# Design review: a helical minibinder for bacterial glutaredoxin

Target, a bacterial glutaredoxin: MNPSDQTHSPGADPFDDGVDVLLVTSRACHLCEQAKDVLERLSGDYPLTWREVDMASSEGSAIVRSSRARFPPMIVVAGQFYGYGRLSEKKLRKDLERLMKET

Starting design, an 89-residue minibinder: LSHRMVRRIVRIIIRLLRILRRIHRRHRRANRGQHTREVREFNEMLLFIVNTFLIILYYLLAREKDPENRRLIKEAIKMGDELIDEIEA

Here is the predicted structure of the unmutated complex.
């Protein structure tokens, strides 16, 4: 059996170099739906995972209280408040590329 | 809201977005792309205003059935999206 797989080790990743994104949302939030679309597209191009929490939840409300955000969604990238409102795919793509270029 | 009232509101928002874009471009040139606290605070104010317009426009779009009004609302949303991208560039 001569697999066409590369020599990467899918089950043995000594360093987790993916980017985690937390999206804080509310009900009836059109900008939240656009943010989800952006994150889904970027997760196809980058090692990015994301999850959604409701802004009324304990985790979500803590982020709302600690940020300058005025309305949902609130976006947290790699544990740091990134922004709120309309998520710019162009800006996040640029920032992800910078992040992937080790510093 | 009547179709005429929606159209009037959306045209006002479009005009305001054009004014905000001009204000942003002048402000950016005056500061040569520097990222001082004053520049960041001004940009945050612009972003708040544009995001508020987007929220209004999506509210209107969800309820609008007239094809011409829907097209105008989508044009306004695109202008808002592009302005946010420009401010955050």
């Amino acid at each position: 059996m001569n697999p066409s797989d590369q020599t990467h080790s899918p089950g043995a990743d000594p360093f987790d170099d993916g980017v985690d994104v937390l999206l804080v949302t509310s009900r009836a939030c059109h900008l939240c739906e656009q943010a989800k679309d952006v994150l889904e597209r970027l997760s196809g191009d980058y090692p990015l995972t994301w999850r959604e929490v409701d802004m009324a939840s304990s985790e979500g409300s803590a982020i709302v209280r600690s940020s300058r955000a005025r309305f949902p969604p609130m976006i947290v990238v790699a544990g740091q408040f990134y922004g709120y409102g309309r998520l710019s795919e162009k800006k996040l793509r640029k920032d992800l590329e910078r992040l992937m270029k080790e510093t | 809201l009547s179709h005429r009232m929606v159209r009037r509101i959306v045209r006002i928002i479009i005009r305001l977005l054009r004014i905000l874009r001009r204000i942003h471009r002048r402000h950016r040139r005056a500061n040569r792309g520097q990222h001082t606290r004053e520049v960041r605070e001004f940009n945050e104010m612009l972003l708040f205003i544009v995001n508020t317009f987007l929220i209004i426009l999506y509210y209107l779009l969800a309820r609008e059935k007239d094809p011409e009004n829907r097209r105008l609302i989508k044009e306004a949303i695109k202008m808002g999206d592009e302005l946010i991208d420009e401010i955050e560039a």

The site comprised the target's helical residues H30, L31, K90 and K91, its strand residue Y84, and its loop residues R70, F71, G85, R86 and S88. The binder's second helix faced H30, L31, R70 and F71 and reached R86, while its third helix met R86, S88 and K91. Every structure and binding outcome described here was computed, not measured.

## Helix 2 against the target's H30, L31 and F71

Under Y58D, the predicted affinity of the starting design moved sharply downward. The binder's Y58, on helix 2, had rested against the target's H30 and L31, and with aspartate the complex could not be modelled reliably. A short, charged side chain was probably a poor substitute for a ring covering that partly nonpolar surface.

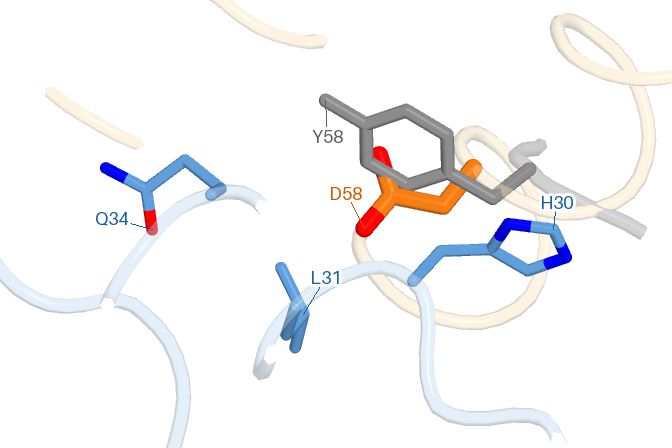
Y58D near the target's H30, L31 and Q34, with the old side chain in gray, the new one in orange and target residues in blue. Dashes in these pictures mark polar contacts in a single prediction; a bond that most other predictions lack is treated as absent in the text.

With F48M, also on helix 2, predicted binding went down. Phenylalanine had lain against the target's R70 and F71, whereas methionine kept only R70, and the binder's L54 also lost contact with the target's L31. The loss of ring-to-ring packing was a likely cause. The starting design remained the current lead.

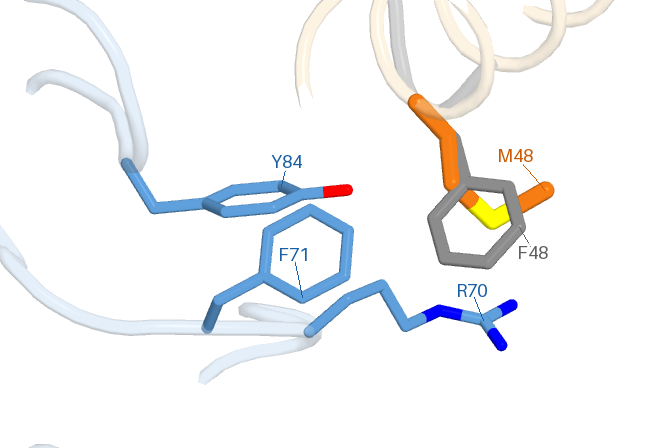
F48M beside the target's R70, F71 and Y84.

## Helices 2 and 3, from the target's H30 to R86

As for R26E, A62D and D81N together, the binder ended up binding better in the prediction, and this design became the current lead. Position 26, on helix 1, made no lasting target contact in either form. On helix 2, alanine had only grazed the target's H30, while D62 sat against it and formed a hydrogen bond. On helix 3, N81 traded a salt bridge with the target's R86 for a hydrogen bond, keeping its packing and backbone hydrogen bond. The binder's L54 and Y58 both lost the target's L31. This design alone could not assign the gain to any one mutation.

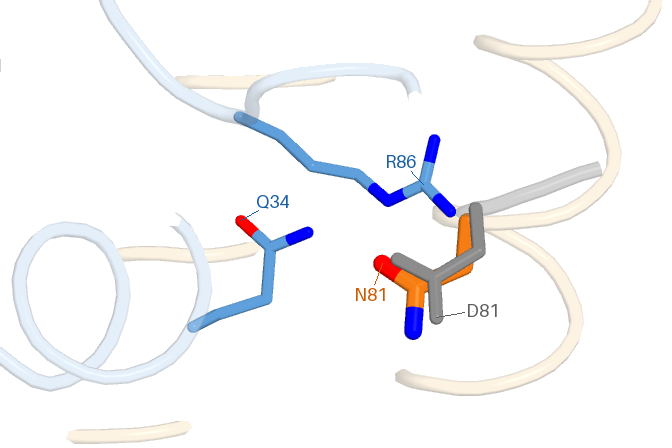
D81N with the target's R86 and Q34.

When the binder carried I55V, its expected affinity fell, and the mutation was dropped. In the current lead, I55 on helix 2 pressed against the target's F71. Valine, one carbon smaller, only brushed F71 and L31, which suggested that it was too short to fill this hydrophobic patch.

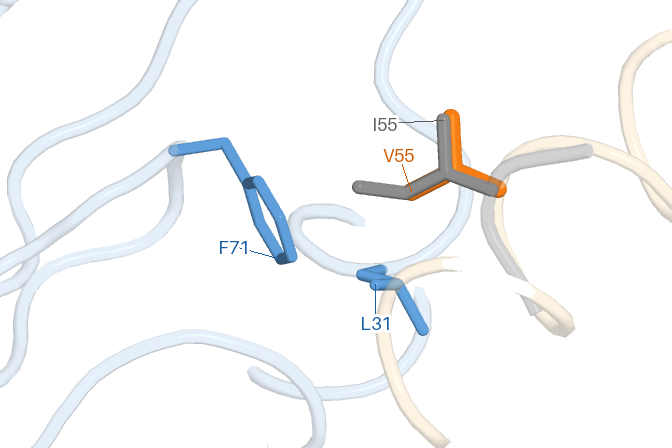
I55V beside the target's L31 and F71.

The N81D design was a predicted improvement on the current lead and replaced it. Restoring aspartate brought back the salt bridge with the target's positively charged R86 in place of a neutral hydrogen bond. The earlier gain therefore seemed to come from R26E or A62D, both carried forward, with A62D the likelier source because it touched the target.

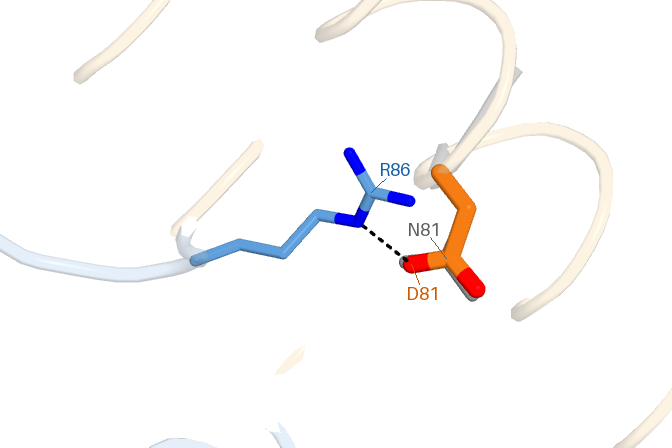
N81D next to the target's R86.

In modelled binding, the D62P variant was severely impaired, so D62 stayed. Proline gave up the hydrogen bond to the target's H30 and hardly reached that residue. It also lacks a backbone NH and may have strained helix 2. The binder's Y58 regained the target's L31, but that did not compensate.

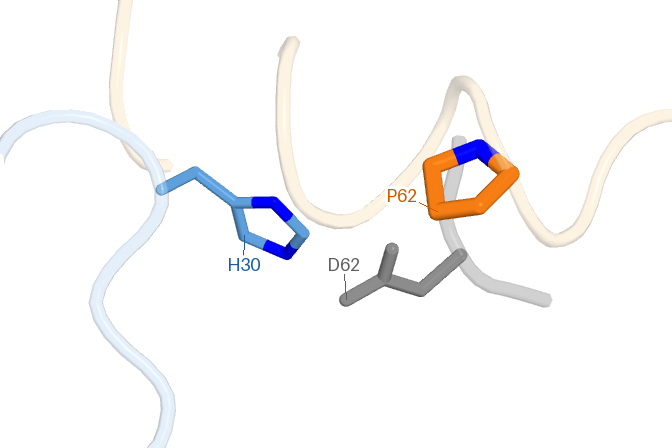
D62P next to the target's H30.

## Around the target's R86 and the L31–F71 patch

Under I84H, computed affinity moved upward, giving a new current lead with E26, D62 and H84. Isoleucine at this helix 3 position had simply leaned on the target's R86. Histidine kept that contact and added a hydrogen bond, probably because its compact ring can both lie against an arginine and accept a bond from it.

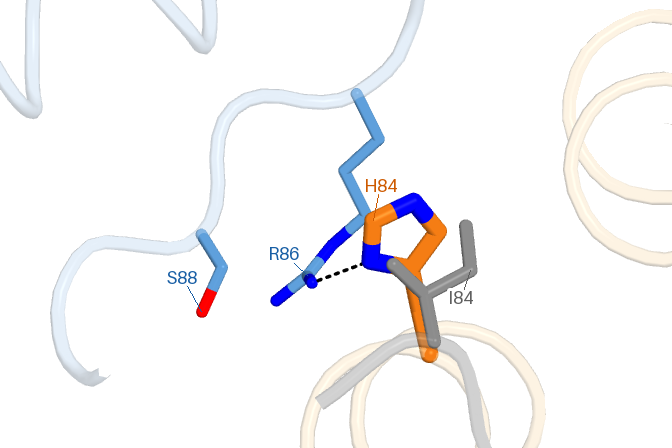
I84H beside the target's R86 and S88.

With N31H, E75Q and D81N, predicted binding stayed about where it was, and the current lead was kept. The binder's positions 31, on helix 1, and 75, on helix 3, had no consistent target contact before or after. N81 still lay against the target's R86, with a hydrogen bond replacing the salt bridge.

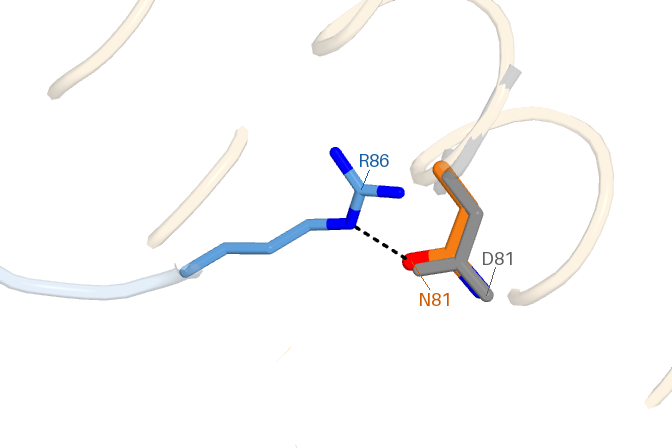
D81N beside the target's R86.

As for I55F, the binder was predicted to bind worse, and isoleucine was retained. I55 touched both L31 and F71 of the target in the current lead, but phenylalanine held no stable contact. Hydrophobicity alone appeared insufficient, perhaps because the larger, rigid ring did not fit the space.

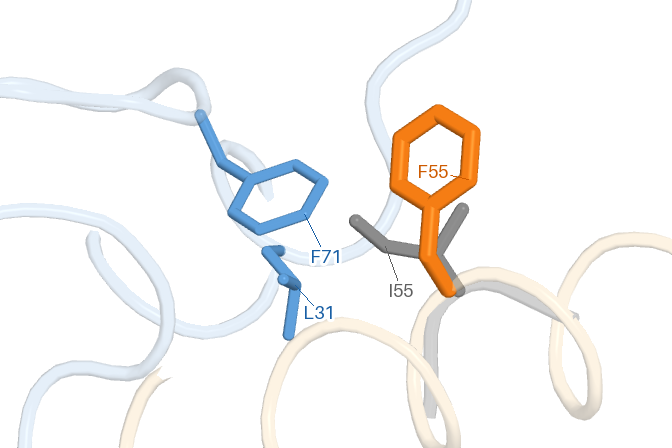
I55F with the target's L31 and F71.

When the binder carried D81N alone, its modelled affinity held roughly steady, and D81 stayed in the current lead. Again the salt bridge to the target's R86 became a hydrogen bond. Aspartate had been preferred when position 84 was isoleucine, so the extra bond from the binder's H84 to R86 may have made the charge at 81 less important.

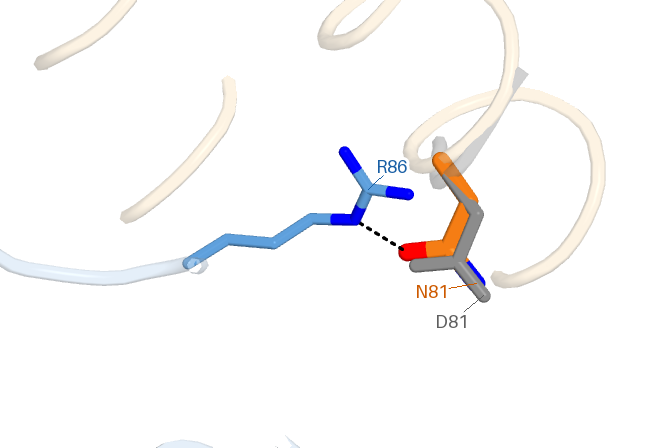
D81N and the target's R86.

The I55A design was a large predicted regression from the current lead. Alanine lost the contacts with the target's L31 and F71. Elsewhere, the binder's Y58 picked up L31, while its D85 lost the target's K90. Together with valine and phenylalanine, this suggested that position 55 needed isoleucine's size and shape, with the deepest truncation costing most.

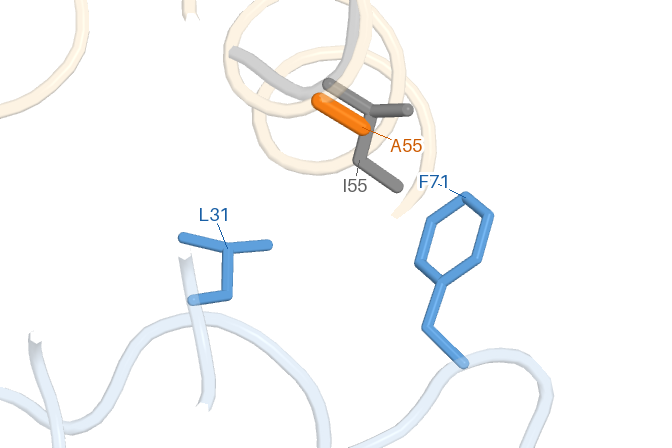
I55A near the target's L31 and F71.

In computed binding, the H84W variant was badly impaired and was not kept. Histidine had packed against the target's R86 and hydrogen-bonded to it, whereas tryptophan yielded no trustworthy bound arrangement. Its double ring may have been too bulky for a position that accommodated histidine and isoleucine.

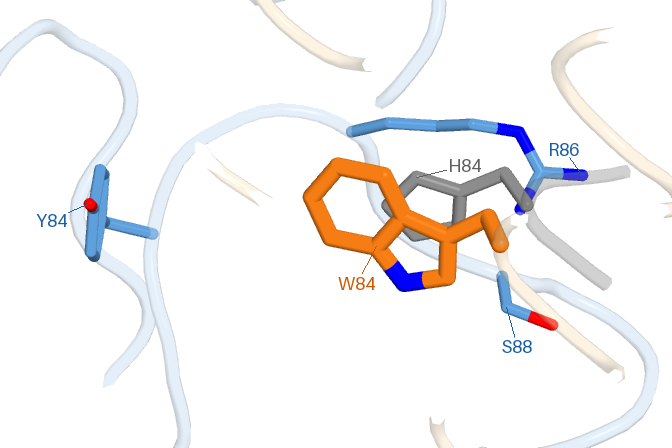
H84W among the target's Y84, R86 and S88.

Under S2N, L16N and H84I, predicted affinity moved downward, leaving the current lead in place. The binder's positions 2, in a loop, and 16, on helix 1, made no persistent target contact in either form. I84 still touched the target's R86 but lacked the hydrogen bond, and the binder's I55 lost the target's L31. The decline was consistent with undoing I84H, although the other mutations may have contributed.

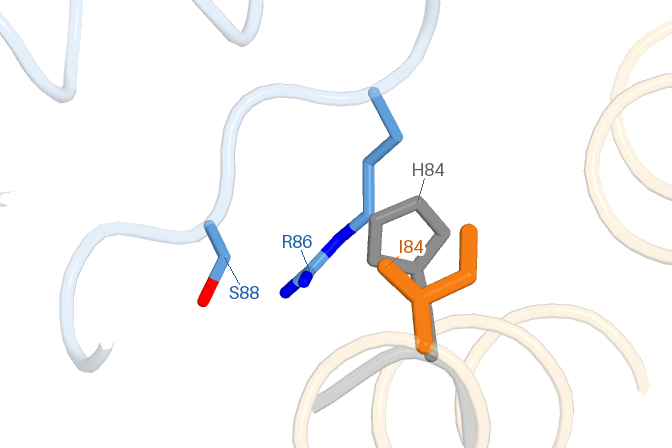
H84I with the target's R86 and S88.

## The flanks at the target's H30 and K91

With Y58I, D62E and D81G, modelled binding went down steeply, and none was carried forward. I58 contacted the target's L31 as well as H30, and the binder's I55 gained H30. However, the longer E62 lost the hydrogen bond to H30 and scarcely met it. G81 kept neither the packing nor the salt bridge with the target's R86, offering only a backbone hydrogen bond. The polar losses, and perhaps glycine's tendency to loosen helices, probably outweighed the added packing, though the effects could not be separated.

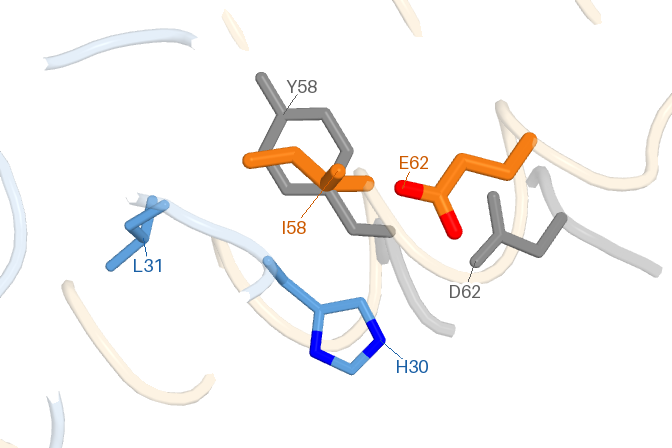
Y58I and D62E beside the target's H30 and L31.

As for I14R, D81N and E88N, the binder was predicted to bind about as well as before, so the current lead stood. Position 14, on helix 1, had no regular target contact with either side chain, and N81 again swapped its salt bridge to the target's R86 for a hydrogen bond. On helix 3, N88 rested against the target's K91 as glutamate had, suggesting that this contact did not depend on charge.

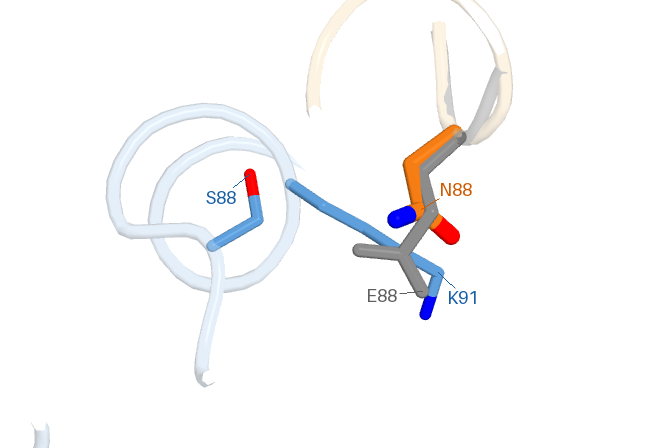
E88N near the target's S88 and K91.

When the binder carried M45F, L46M and E88N, its expected affinity stayed essentially level, and the mutations were not adopted. Although positions 45 and 46 lay on helix 2, neither engaged the target steadily before or after. N88 again preserved the contact with the target's K91.

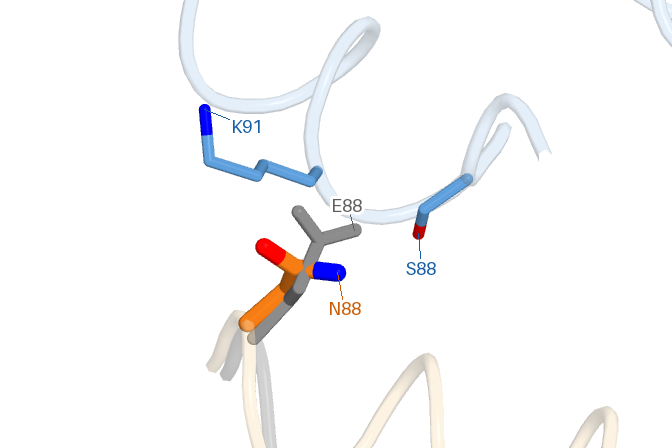
E88N with the target's K91 and S88.

## The whole interface

The best design carried R26E, A62D and I84H, with the original aspartate at position 81, and was predicted to bind far better than the starting design.

Final sequence: LSHRMVRRIVRIIIRLLRILRRIHREHRRANRGQHTREVREFNEMLLFIVNTFLIILYYLLDREKDPENRRLIKEAIKMGDELHDEIEA

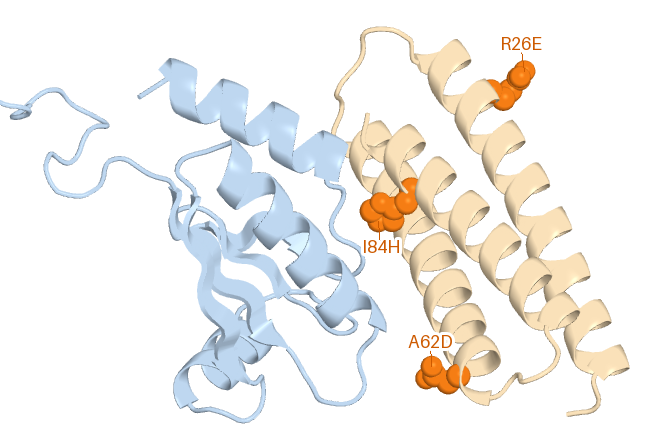
The final complex, with the target in pale blue, the binder in pale orange and the side chains that differ from the start as orange spheres.

The predictions favored a binder that covered the target's nonpolar patch with well-fitted side chains from helix 2. That meant phenylalanine at 48 against R70 and F71, isoleucine at 55 against L31 and F71, and tyrosine at 58 against H30, joined by an aspartate at 62 that hydrogen-bonded to H30.

They also favored surrounding the target's R86 with polar partners: a compact, hydrogen-bonding histidine at 84 and aspartate at 81, where asparagine served about equally once H84 was present. The binder's D85 formed another salt bridge with R86 and a hydrogen bond with S88, its N51 bonded to the R86 backbone, and its L54 lay against R86, though these three were never varied. Position 88 appeared tolerant of asparagine, and several positions outside the interface changed in combination without evident cost.

The predictions disfavored shrinking or enlarging I55, replacing the ring at 48 with methionine or the ring at 58 with aspartate, placing proline at 62 or tryptophan at 84, and giving up the side-chain bonds to the target's H30 and R86 for added packing.